Computed substitution series for a nanobody against the bacterial Fe-S assembly protein IscX

A tryptophan close to the C-terminus is the most distinctive residue of this site, a broad aromatic surface at the end of a strongly acidic tail. It belongs to IscX, a small bacterial protein associated with iron-sulfur cluster assembly. The binder is a single-domain antibody (VHH). The structures and binding effects described here are plausible, but all are computed and none is measured.

Target, IscX: MTRPIPHPASRFSWDNETAIVRALEAAYPRVSRFNLTPEKLEEMIRSLPGFMNGSGPPDDDIFNRLIIQWIDLDEDDDDGRWDAGA

Starting nanobody: QVQLQESGGGLVQTGGSLRLSCKASGRTSGIYRMAWSRQAPGKQREFVASITGFRGRTYYSGSVKGRFTVSRDNAKETVYLQMNDLKPEDSAVYYCAARGVVLENGPYGSIDYWGRGTQVTVSS

Computed backbone of the complex, before any changes:
Amino acid sequence: MTRPIPHPASRFSWDNETAIVRALEAAYPRVSRFNLTPEKLEEMIRSLPGFMNGSGPPDDDIFNRLIIQWIDLDEDDDDGRWDAGA
Amino acid sequence: QVQLQESGGGLVQTGGSLRLSCKASGRTSGIYRMAWSRQAPGKQREFVASITGFRGRTYYSGSVKGRFTVSRDNAKETVYLQMNDLKPEDSAVYYCAARGVVLENGPYGSIDYWGRGTQVTVSS
């Protein structure tokens, strides 16, 4: 029995940050985007449906870029708490 | 470290307009949201408006919606608050705030930065 192969249009790698962020949002909608390490984030990305594991990350800053983009997608949860940490 | 510098406050008559500016400087790469809050004498600081760093989505408190507009330039280092149809109850110190991701080797964290504030006084 073979595993399902994702549709070719849904395959992506390190060079498509938008696809990675969309897939993270879809796969982990309830996971805190804080308290992750870069190592854990890489593990999560490599486990995404459609992610092509063929190379390492392209640079040292990719995880910083990805986490900022992913946090930005879910801004509604933070809006009412802006003053809480003051 | 991020530093925030507000400007544009002052004295204005009821019904008038002001435009506040907030310039962010320092290590701004992790900032993902900026906001305005205000504090009137004897009251708690309250949220006014915010704008997200990537998508530019805006959020407003009910008391200012329709009168105030938050925006940001393309560099994402300056945020503005356009205040129209000002009322005496809008008088307050207005603070700029920024929320950023702590991008250290440890777990990603969140931190808020606050400016010194700029006074807005609306006369009747």
């Amino acid at each position: 029995m073979t595993r399902p192969i994702p549709h070719p249009a849904s395959r992506f790698s390190w060079d498509n940050e938008t696809a990675i962020v969309r897939a993270l949002e879809a796969a982990y909608p309830r996971v805190s985007r804080f308290n992750l390490t870069p190592e854990k984030l890489e593990e999560m990305i490599r486990s995404l449906p459609g992610f092509m594991n063929g190379s390492g990350p392209p640079d040292d800053d990719i995880f910083n870029r990805l986490i900022i983009q992913w946090i930005d997608l879910d801004e509604d949860d933070d809006d009412g708490r802006w003053d809480a940490g003051a | 470290q991020v530093q925030l510098q507000e400007s544009g406050g002052g004295l204005v008559q009821t019904g008038g307009s002001l435009r506040l500016s907030c310039k962010a400087s320092g290590r701004t790469s992790g900032i993902y949201r900026m906001a305005w809050s205000r504090q009137a004498p004897g009251k708690q600081r309250e949220f006014v408006a915010s704008i997200t760093g990537f998508r530019g989505r805006t959020y407003y408190s009910g008391s200012v919606k329709g009168r105030f507009t938050v925006s940001r330039d393309n560099a994402k280092e300056t945020v503005y608050l356009q205040m129209n149809d000002l009322k005496p109850e809008d008088s307050a110190v207005y603070y700029c705030a920024a929320r950023g991701v702590v991008l250290e080797n440890g777990p990603y964290g969140s931190i808020d930065y606050w400016g010194r504030g700029t006074q807005v006084t609306v006369s009747s």

Numbering runs sequentially along each chain and does not follow an antibody scheme. The tryptophan is Trp82 of the target. The rest of the site comprises a hydrophobic patch (Phe34, Leu36, Pro38, Leu41, Phe63, Ile67, Ile68, Ile71), the polar residues Asn35 and Asn64, and a run of acids from Asp72 onward. In the starting model, binder CDR3 covers the patch through Tyr108, CDR2 lies along Asp72 and Leu73, and Arg33 of CDR1 reaches the acidic tail. Each candidate below is compared with the template, the best design so far.

1. Candidate 1 carries P107A and Y108W, neighbors in CDR3. The pair is computed to be favorable, and it becomes the template. Tyr108 packs on target Leu36, Pro38 and Ile67; Trp108 keeps these and adds Thr37, Leu41 and Phe63. The hydrogen bond to Asn64 and the backbone pairing with Asn35 and Leu36 remain. Ala107 still packs on Asn35, as Pro107 does. The larger aromatic surface probably suits this greasy pocket, though the two substitutions are not separated.

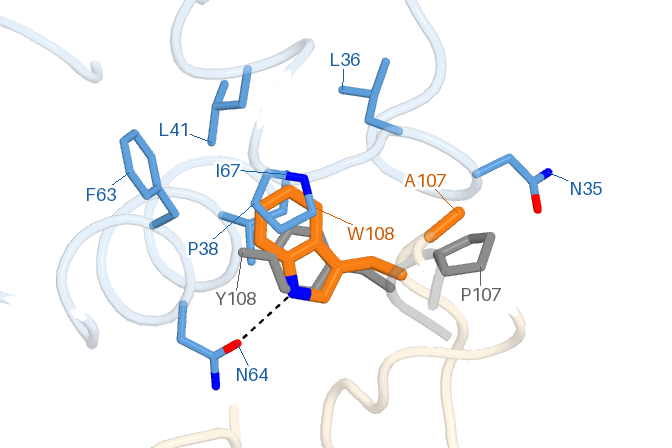
Close-up of Y108W and P107A, old side chains gray, new ones orange and target residues blue, including Leu36, Leu41, Phe63 and Ile67. Dashes in these pictures mark polar contacts in a single prediction; the text counts only contacts that most of the models share.

2. Candidate 2 combines R33E in CDR1, F54Y in CDR2, and L103I and D112E in CDR3. Together they are computed to be unfavorable, so the template stands. Arg33 forms a salt bridge with target Asp78 and bonds to the backbone of Asp77; Glu33 instead hydrogen-bonds to Trp82 and packs on it. Tyr54 loses the contact with Ile68 but gains a backbone hydrogen bond to Asp72. Ile103 and Glu112 keep their predecessors' contacts. Losing a positive charge beside an acidic tail may contribute, but four changes arrive at once.

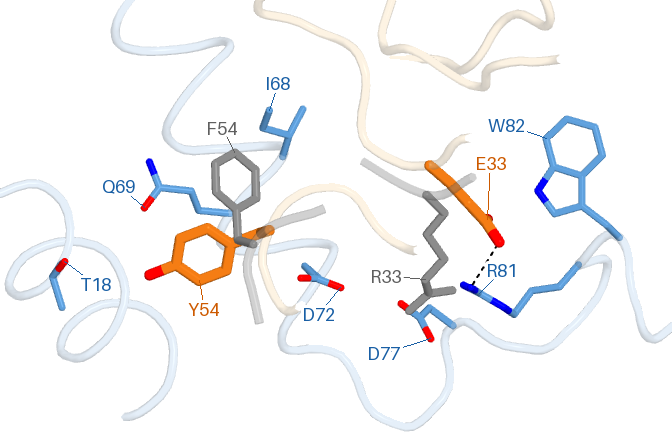
Close-up of R33E and F54Y with target residues including Ile68, Gln69, Asp72, Asp77 and Trp82.

3. In candidate 3, Y32D alters CDR1 and R99N alters CDR3. This combination is computed to be strongly unfavorable and is not carried forward. Tyr32 packs on target Phe34, Ile68 and Ile71, whereas Asp32 touches only Ile68 and brings a negative charge near Asp72 and Glu75. Asn99 still packs on Trp82 but gives up the salt bridge of Arg99 with Asp78. Charge repulsion is a likely part of the penalty.

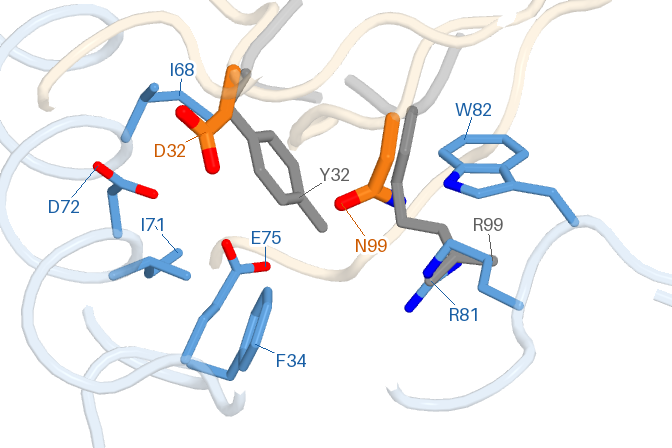
Close-up of Y32D and R99N with target residues including Phe34, Ile68, Ile71, Asp72 and Trp82.

4. Candidate 4 brings A35Q in CDR1, G53D and R57K in CDR2, and S110T in CDR3. The set is computed to be unfavorable, leaving the template unchanged. Gln35 adds a hydrogen bond to the backbone of target Trp82, and Lys57 trades a salt bridge with Glu75 for one with Asp76. Thr110 still packs on Phe34, and residue 53 makes only marginal contact either way. Elsewhere, binder Phe47 and Trp114 lose Trp82, and Tyr32 loses Phe34. That lost aromatic packing may outweigh the new polar contact.

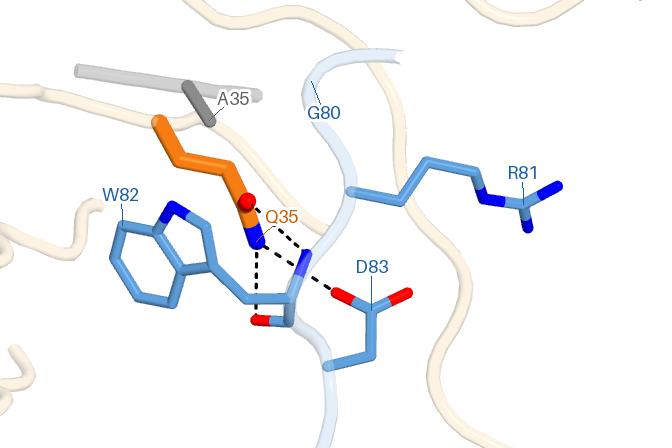
Close-up of A35Q with target residues Gly80, Arg81, Trp82 and Asp83.

5. Candidate 5 joins R33L in CDR1, F54G and R55D in CDR2, and A107V in CDR3. It is computed to be strongly unfavorable, and the template is retained. Leu33 packs on target Asp79, Gly80 and Trp82 but cannot replace the salt bridge to Asp78. Gly54 gives up the packing of Phe54 on Ile68 and Gln69, and Asp55 has no lasting contact where Arg55 meets Asp72 and Leu73. Val107 gains Leu36. Lost side-chain surface and an added acid near Asp72 both plausibly hurt.

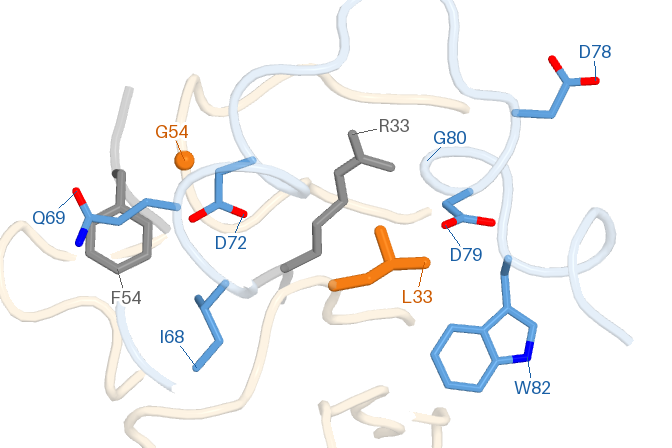
Close-up of R33L and F54G with target residues including Ile68, Gln69, Asp72, Asp78 and Trp82.

6. Candidate 6 contains Y32N and R33Y in CDR1, Y59R in CDR2 and D112S in CDR3. The result is computed to be strongly unfavorable, so nothing is adopted. In the template, Tyr32 covers target Phe34, Ile68 and Ile71, Arg33 engages Asp77 and Asp78, Tyr59 packs on Asp79, and Asp112 packs on Trp82. The model does not place any of the four replacements reliably, so new contacts cannot explain the drop or assign it to one position.

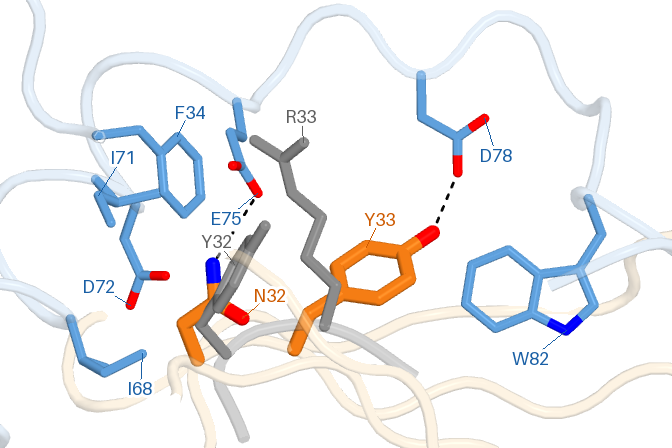
Close-up of R33Y and Y32N with target residues including Phe34, Ile68, Ile71, Asp78 and Trp82.

7. Candidate 7 pairs Y32N in CDR1 with S50R in CDR2. This is computed to be unfavorable, and the template carries on. Asn32 makes only glancing contact with target Ile68, Ile71 and Asp72, in place of tyrosine's firm packing. Arg50 gains a salt bridge with Asp78, a hydrogen bond to the backbone of Arg81 and packing on Trp82. Those gains do not rescue the design, perhaps because a small polar side chain covers the isoleucines poorly.

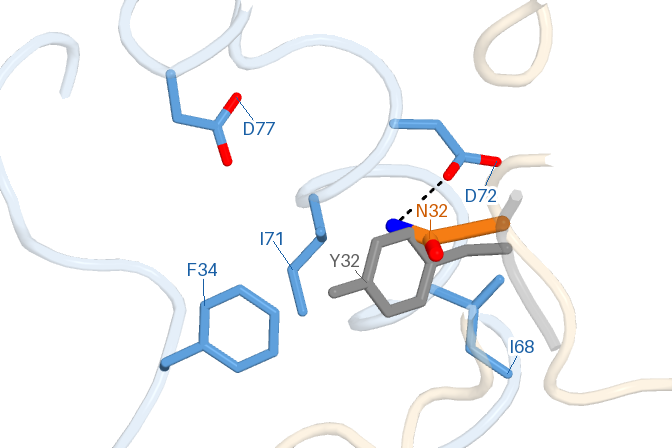
Close-up of Y32N with target residues Phe34, Ile68, Ile71, Asp72 and Asp77.

8. In candidate 8, Y32K falls in CDR1 and D112L in CDR3. Their joint effect is computed to be strongly unfavorable, and the template holds. Tyr32 rests on target Phe34, Ile68 and Ile71, and Asp112 packs on Trp82. Neither replacement has a dependable modelled position. Lysine would bring a charge to a hydrophobic spot, a possible reason, but the contacts themselves do not settle it.

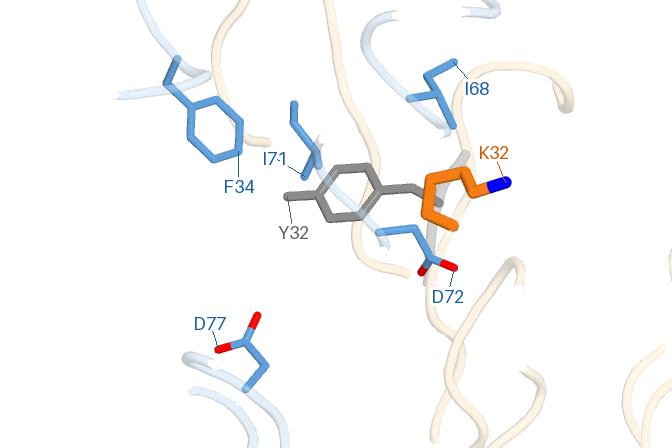
Close-up of Y32K with target residues Phe34, Ile68, Ile71, Asp72 and Asp77.

9. Candidate 9 has W108F and G109S, side by side in CDR3. It is computed to be neutral, and the template is kept. Phe108 retains the whole hydrophobic footprint of Trp108, from target Leu36 to Ile67, along with the backbone pairing to Asn35 and Leu36. Only the hydrogen bond to Asn64 disappears. Ser109, like Gly109, grazes Phe34, while binder Arg33 gains a salt bridge with Asp79. Aromatic packing seems to matter more here than the single polar bond.

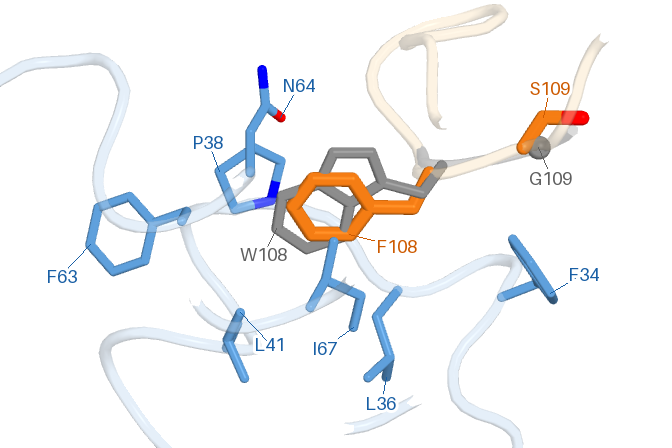
Close-up of W108F and G109S with target residues including Leu36, Leu41, Phe63, Asn64 and Ile67.

10. Candidate 10 combines G30D and R33E in CDR1 with F54Y and R55L in CDR2. The combination is computed to be favorable, and it becomes the new template. Asp30 gains a hydrogen bond to target Asn64, which Gly30 only brushes. Glu33 exchanges the salt bridge with Asp78 for a hydrogen bond to Trp82, and Tyr54 gains a backbone hydrogen bond to Asp72. Leu55 keeps the contacts of Arg55 with Asp72 and Leu73, where an aliphatic side chain is a sensible match for the leucine. R33E and F54Y also occur in candidate 2, so their companions matter, but no single change can be credited.

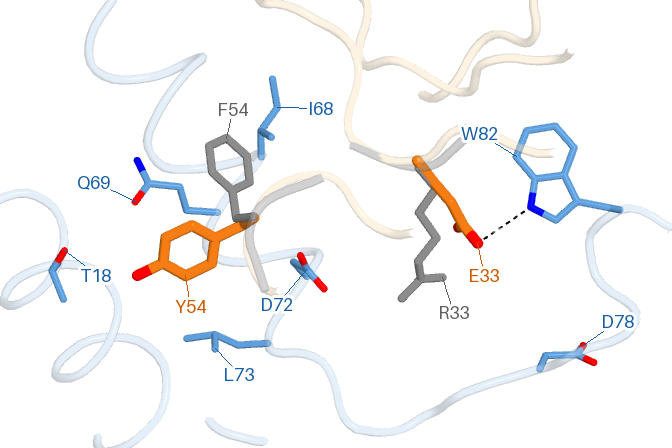
Close-up of R33E and F54Y with target residues including Ile68, Gln69, Asp72, Asp78 and Trp82.

11. Candidate 11 introduces Y32V in CDR1, T52N in CDR2, and A97M and G109F in CDR3. It is computed to be strongly unfavorable, and the template remains. Val32 still packs on target Ile68 and Ile71 but loses Phe34. Asn52 and Met97 keep the contacts with Asp72 and Trp82, and Phe109 gains Asn35. Meanwhile Arg57 loses its bond to the backbone of Asp74, and Val101 loses Ile67. Valine's smaller, non-aromatic surface may be one cause among several.

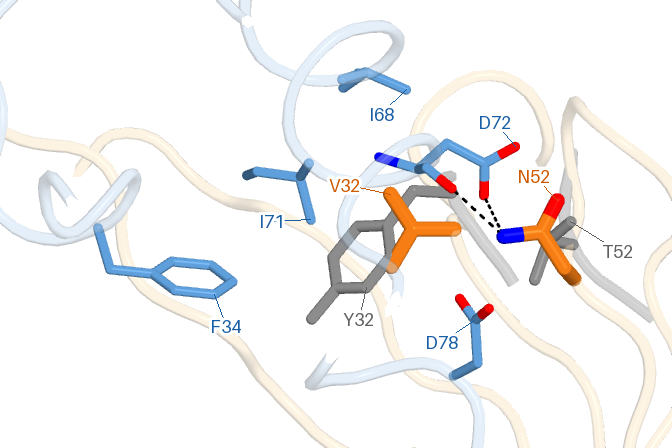
Close-up of Y32V and T52N with target residues Phe34, Ile68, Ile71, Asp72 and Asp78.

12. Candidate 12 holds D30N, E33K and M34T in CDR1 plus A107P in CDR3. These are computed to be unfavorable together, so the template does not change. Asn30 keeps the hydrogen bond to target Asn64. Lys33 gains salt bridges with Asp77 and Asp79, and Pro107 adds Leu36 and Thr37. Residue 34 has no lasting target contact. Trp108, however, loses its backbone pairing with Asn35, and Val101 loses Ile67. The listed gains and losses do not clearly account for the result.

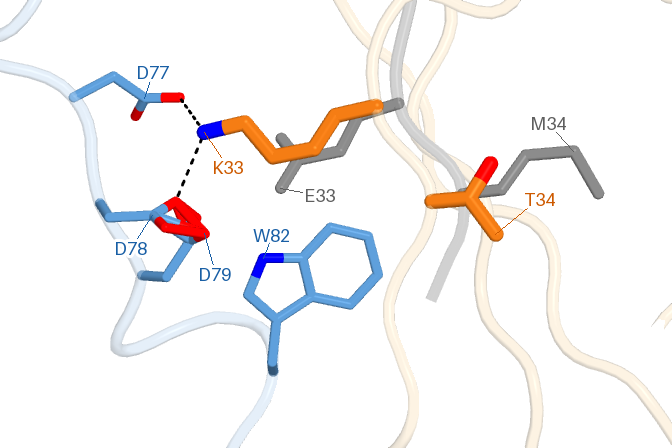
Close-up of E33K and M34T with target residues Asp77, Asp78, Asp79 and Trp82.

13. Candidate 13 includes E33R in CDR1, Y54F in CDR2, and R99S and W108Y in CDR3. The group is computed to be unfavorable, and the template persists. Tyr108 keeps the hydrogen bond to target Asn64 but loses packing on Leu36, Thr37 and Leu41. Ser99 barely reaches Trp82, and Arg33 packs on it without the hydrogen bond of Glu33. Phe54 matches Tyr54 contact for contact. The smaller ring at 108 likely fills the pocket less well.

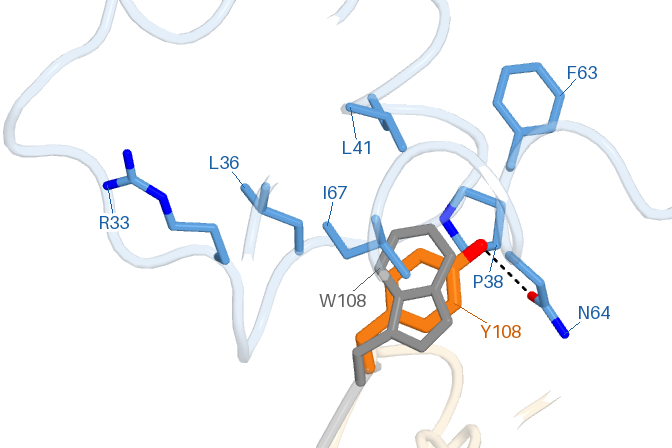
Close-up of W108Y with target residues Arg33, Leu36, Pro38, Leu41, Phe63, Asn64 and Ile67.

14. Candidate 14 couples G56K in CDR2 with V101Y in CDR3. This is computed to be strongly unfavorable, and neither substitution is kept. Val101 packs on target Ile67 and Ile68, while Gly56 only skims Asp72. The model is unsure where both new side chains lie. Tyrosine is much bulkier than valine and may not fit at 101, but the contacts cannot confirm this.

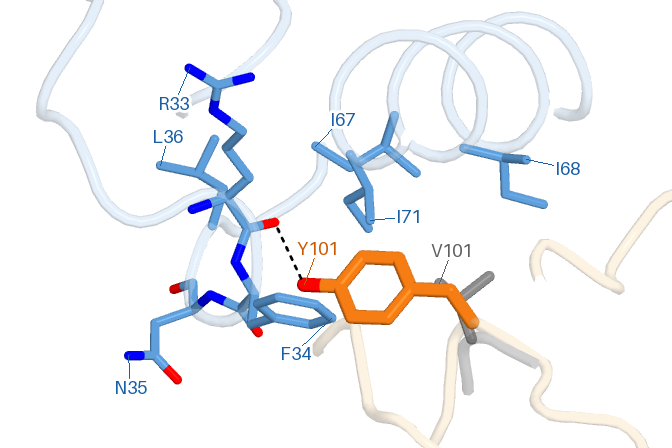
Close-up of V101Y with target residues including Phe34, Leu36, Ile67, Ile68 and Ile71.

15. Candidate 15 places I31W in CDR1 and Y54H in CDR2. The change is computed to be unfavorable, and the template survives. His54 keeps the packing on target Gln69 and Asp72 and the backbone hydrogen bond to Asp72; Trp31 meets Ile68 as lightly as Ile31 does. Nearby, Tyr32 loses Ile68 and Thr52 loses its packing on Asp72. These side effects fit the direction of the result but do not firmly explain it.

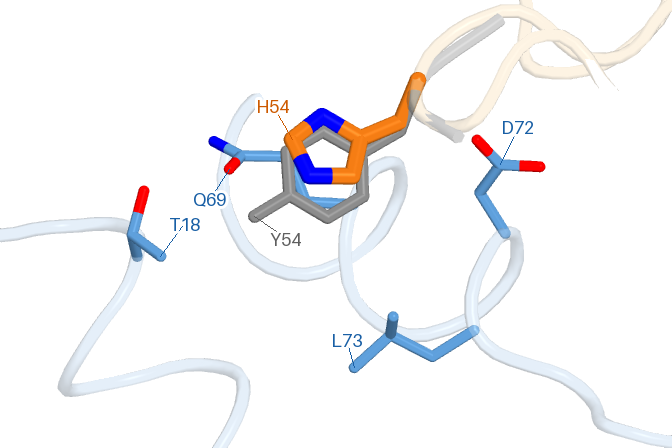
Close-up of Y54H with target residues Thr18, Gln69, Asp72 and Leu73.

16. Candidate 16 unites R99Q and W108M in CDR3. It is computed to be strongly unfavorable, and the template is untouched. Met108 still packs on target Leu36, Pro38, Leu41, Phe63 and Ile67 but loses Thr37 and the hydrogen bond to Asn64. Gln99 keeps Trp82 without the bond to the backbone of Arg81. Asp30, Glu33 and Leu55 also each lose a contact. The absence of an aromatic ring at 108 is a reasonable suspect.

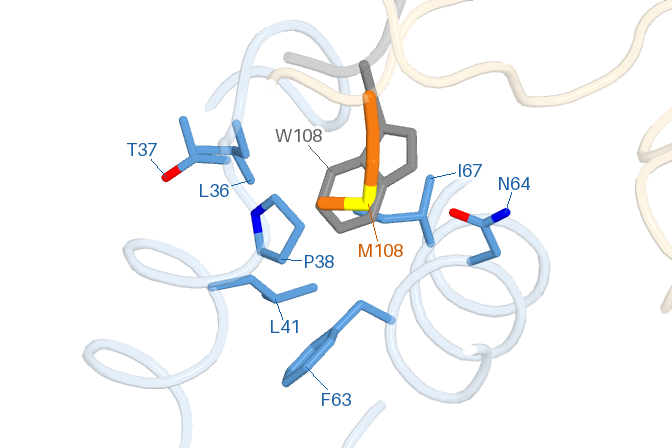
Close-up of W108M with target residues including Leu36, Pro38, Leu41, Phe63, Asn64 and Ile67.

17. Candidate 17 assembles L55N and R57H in CDR2 with G106M and G109M in CDR3. It is computed to be strongly unfavorable, and the template is again retained. Asn55 adds a hydrogen bond to the backbone of target Asp72 but loses Leu73. His57 has no lasting contact, whereas Arg57 forms salt bridges with Asp72 and Asp77 and bonds to the backbone of Asp72 and Asp74. Met106 and Met109 make only slight contact. Loss of arginine's firm positive charge probably contributes.

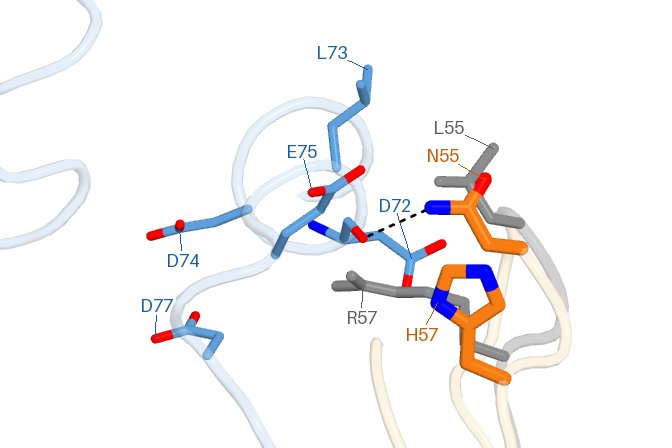
Close-up of L55N and R57H with target residues Asp72, Leu73, Asp74, Glu75 and Asp77.

The best design overall is candidate 10, which carries G30D, R33E, F54Y, R55L, P107A and Y108W relative to the start. It is predicted to be far better than the starting nanobody, with moderate confidence in its modelled interface.

Final nanobody: QVQLQESGGGLVQTGGSLRLSCKASGRTSDIYEMAWSRQAPGKQREFVASITGYLGRTYYSGSVKGRFTVSRDNAKETVYLQMNDLKPEDSAVYYCAARGVVLENGAWGSIDYWGRGTQVTVSS

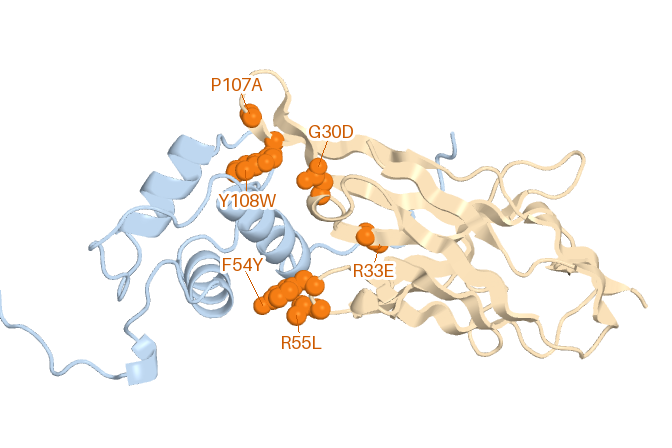
The whole final complex, target pale blue and binder pale orange, with side chains that differ from the start shown as orange spheres.

What this target wants from a binder, as far as the predictions go, is aromatic cover over the hydrophobic patch and well-placed polar contacts along the acidic tail. Position 108 carries the patch. The predictions favor tryptophan, with phenylalanine about equal; tyrosine and methionine fare worse, though always alongside other changes. Position 32 favors tyrosine against Phe34, Ile68 and Ile71: aspartate, asparagine, lysine and valine all appear only in losing candidates, never alone. Valine at 101 is best left in place, since its one replacement, tyrosine, comes with a large predicted loss.

Along CDR2, position 55 favors leucine beside Leu73, while aspartate and asparagine accompany large losses. Arginine at 57 suits the surrounding acids; lysine keeps a charge yet sits in a losing set, and histidine loses the contacts altogether. Tyrosine at 54 belongs to the best design, but its close match to phenylalanine and histidine in contacts leaves its own value uncertain.

Around Trp82, arginine at 99 is favored over asparagine, serine and glutamine. Position 33 is less clear: glutamate appears in both a losing and a winning set, so its worth seems to depend on its partners. Aspartate at 30 offers a hydrogen bond to Asn64, which asparagine also makes. The predictions advise against adding acids that lack a defined partner near Asp72, shrinking the aromatic side chains over the patch, and trading away several established contacts for one new polar bond.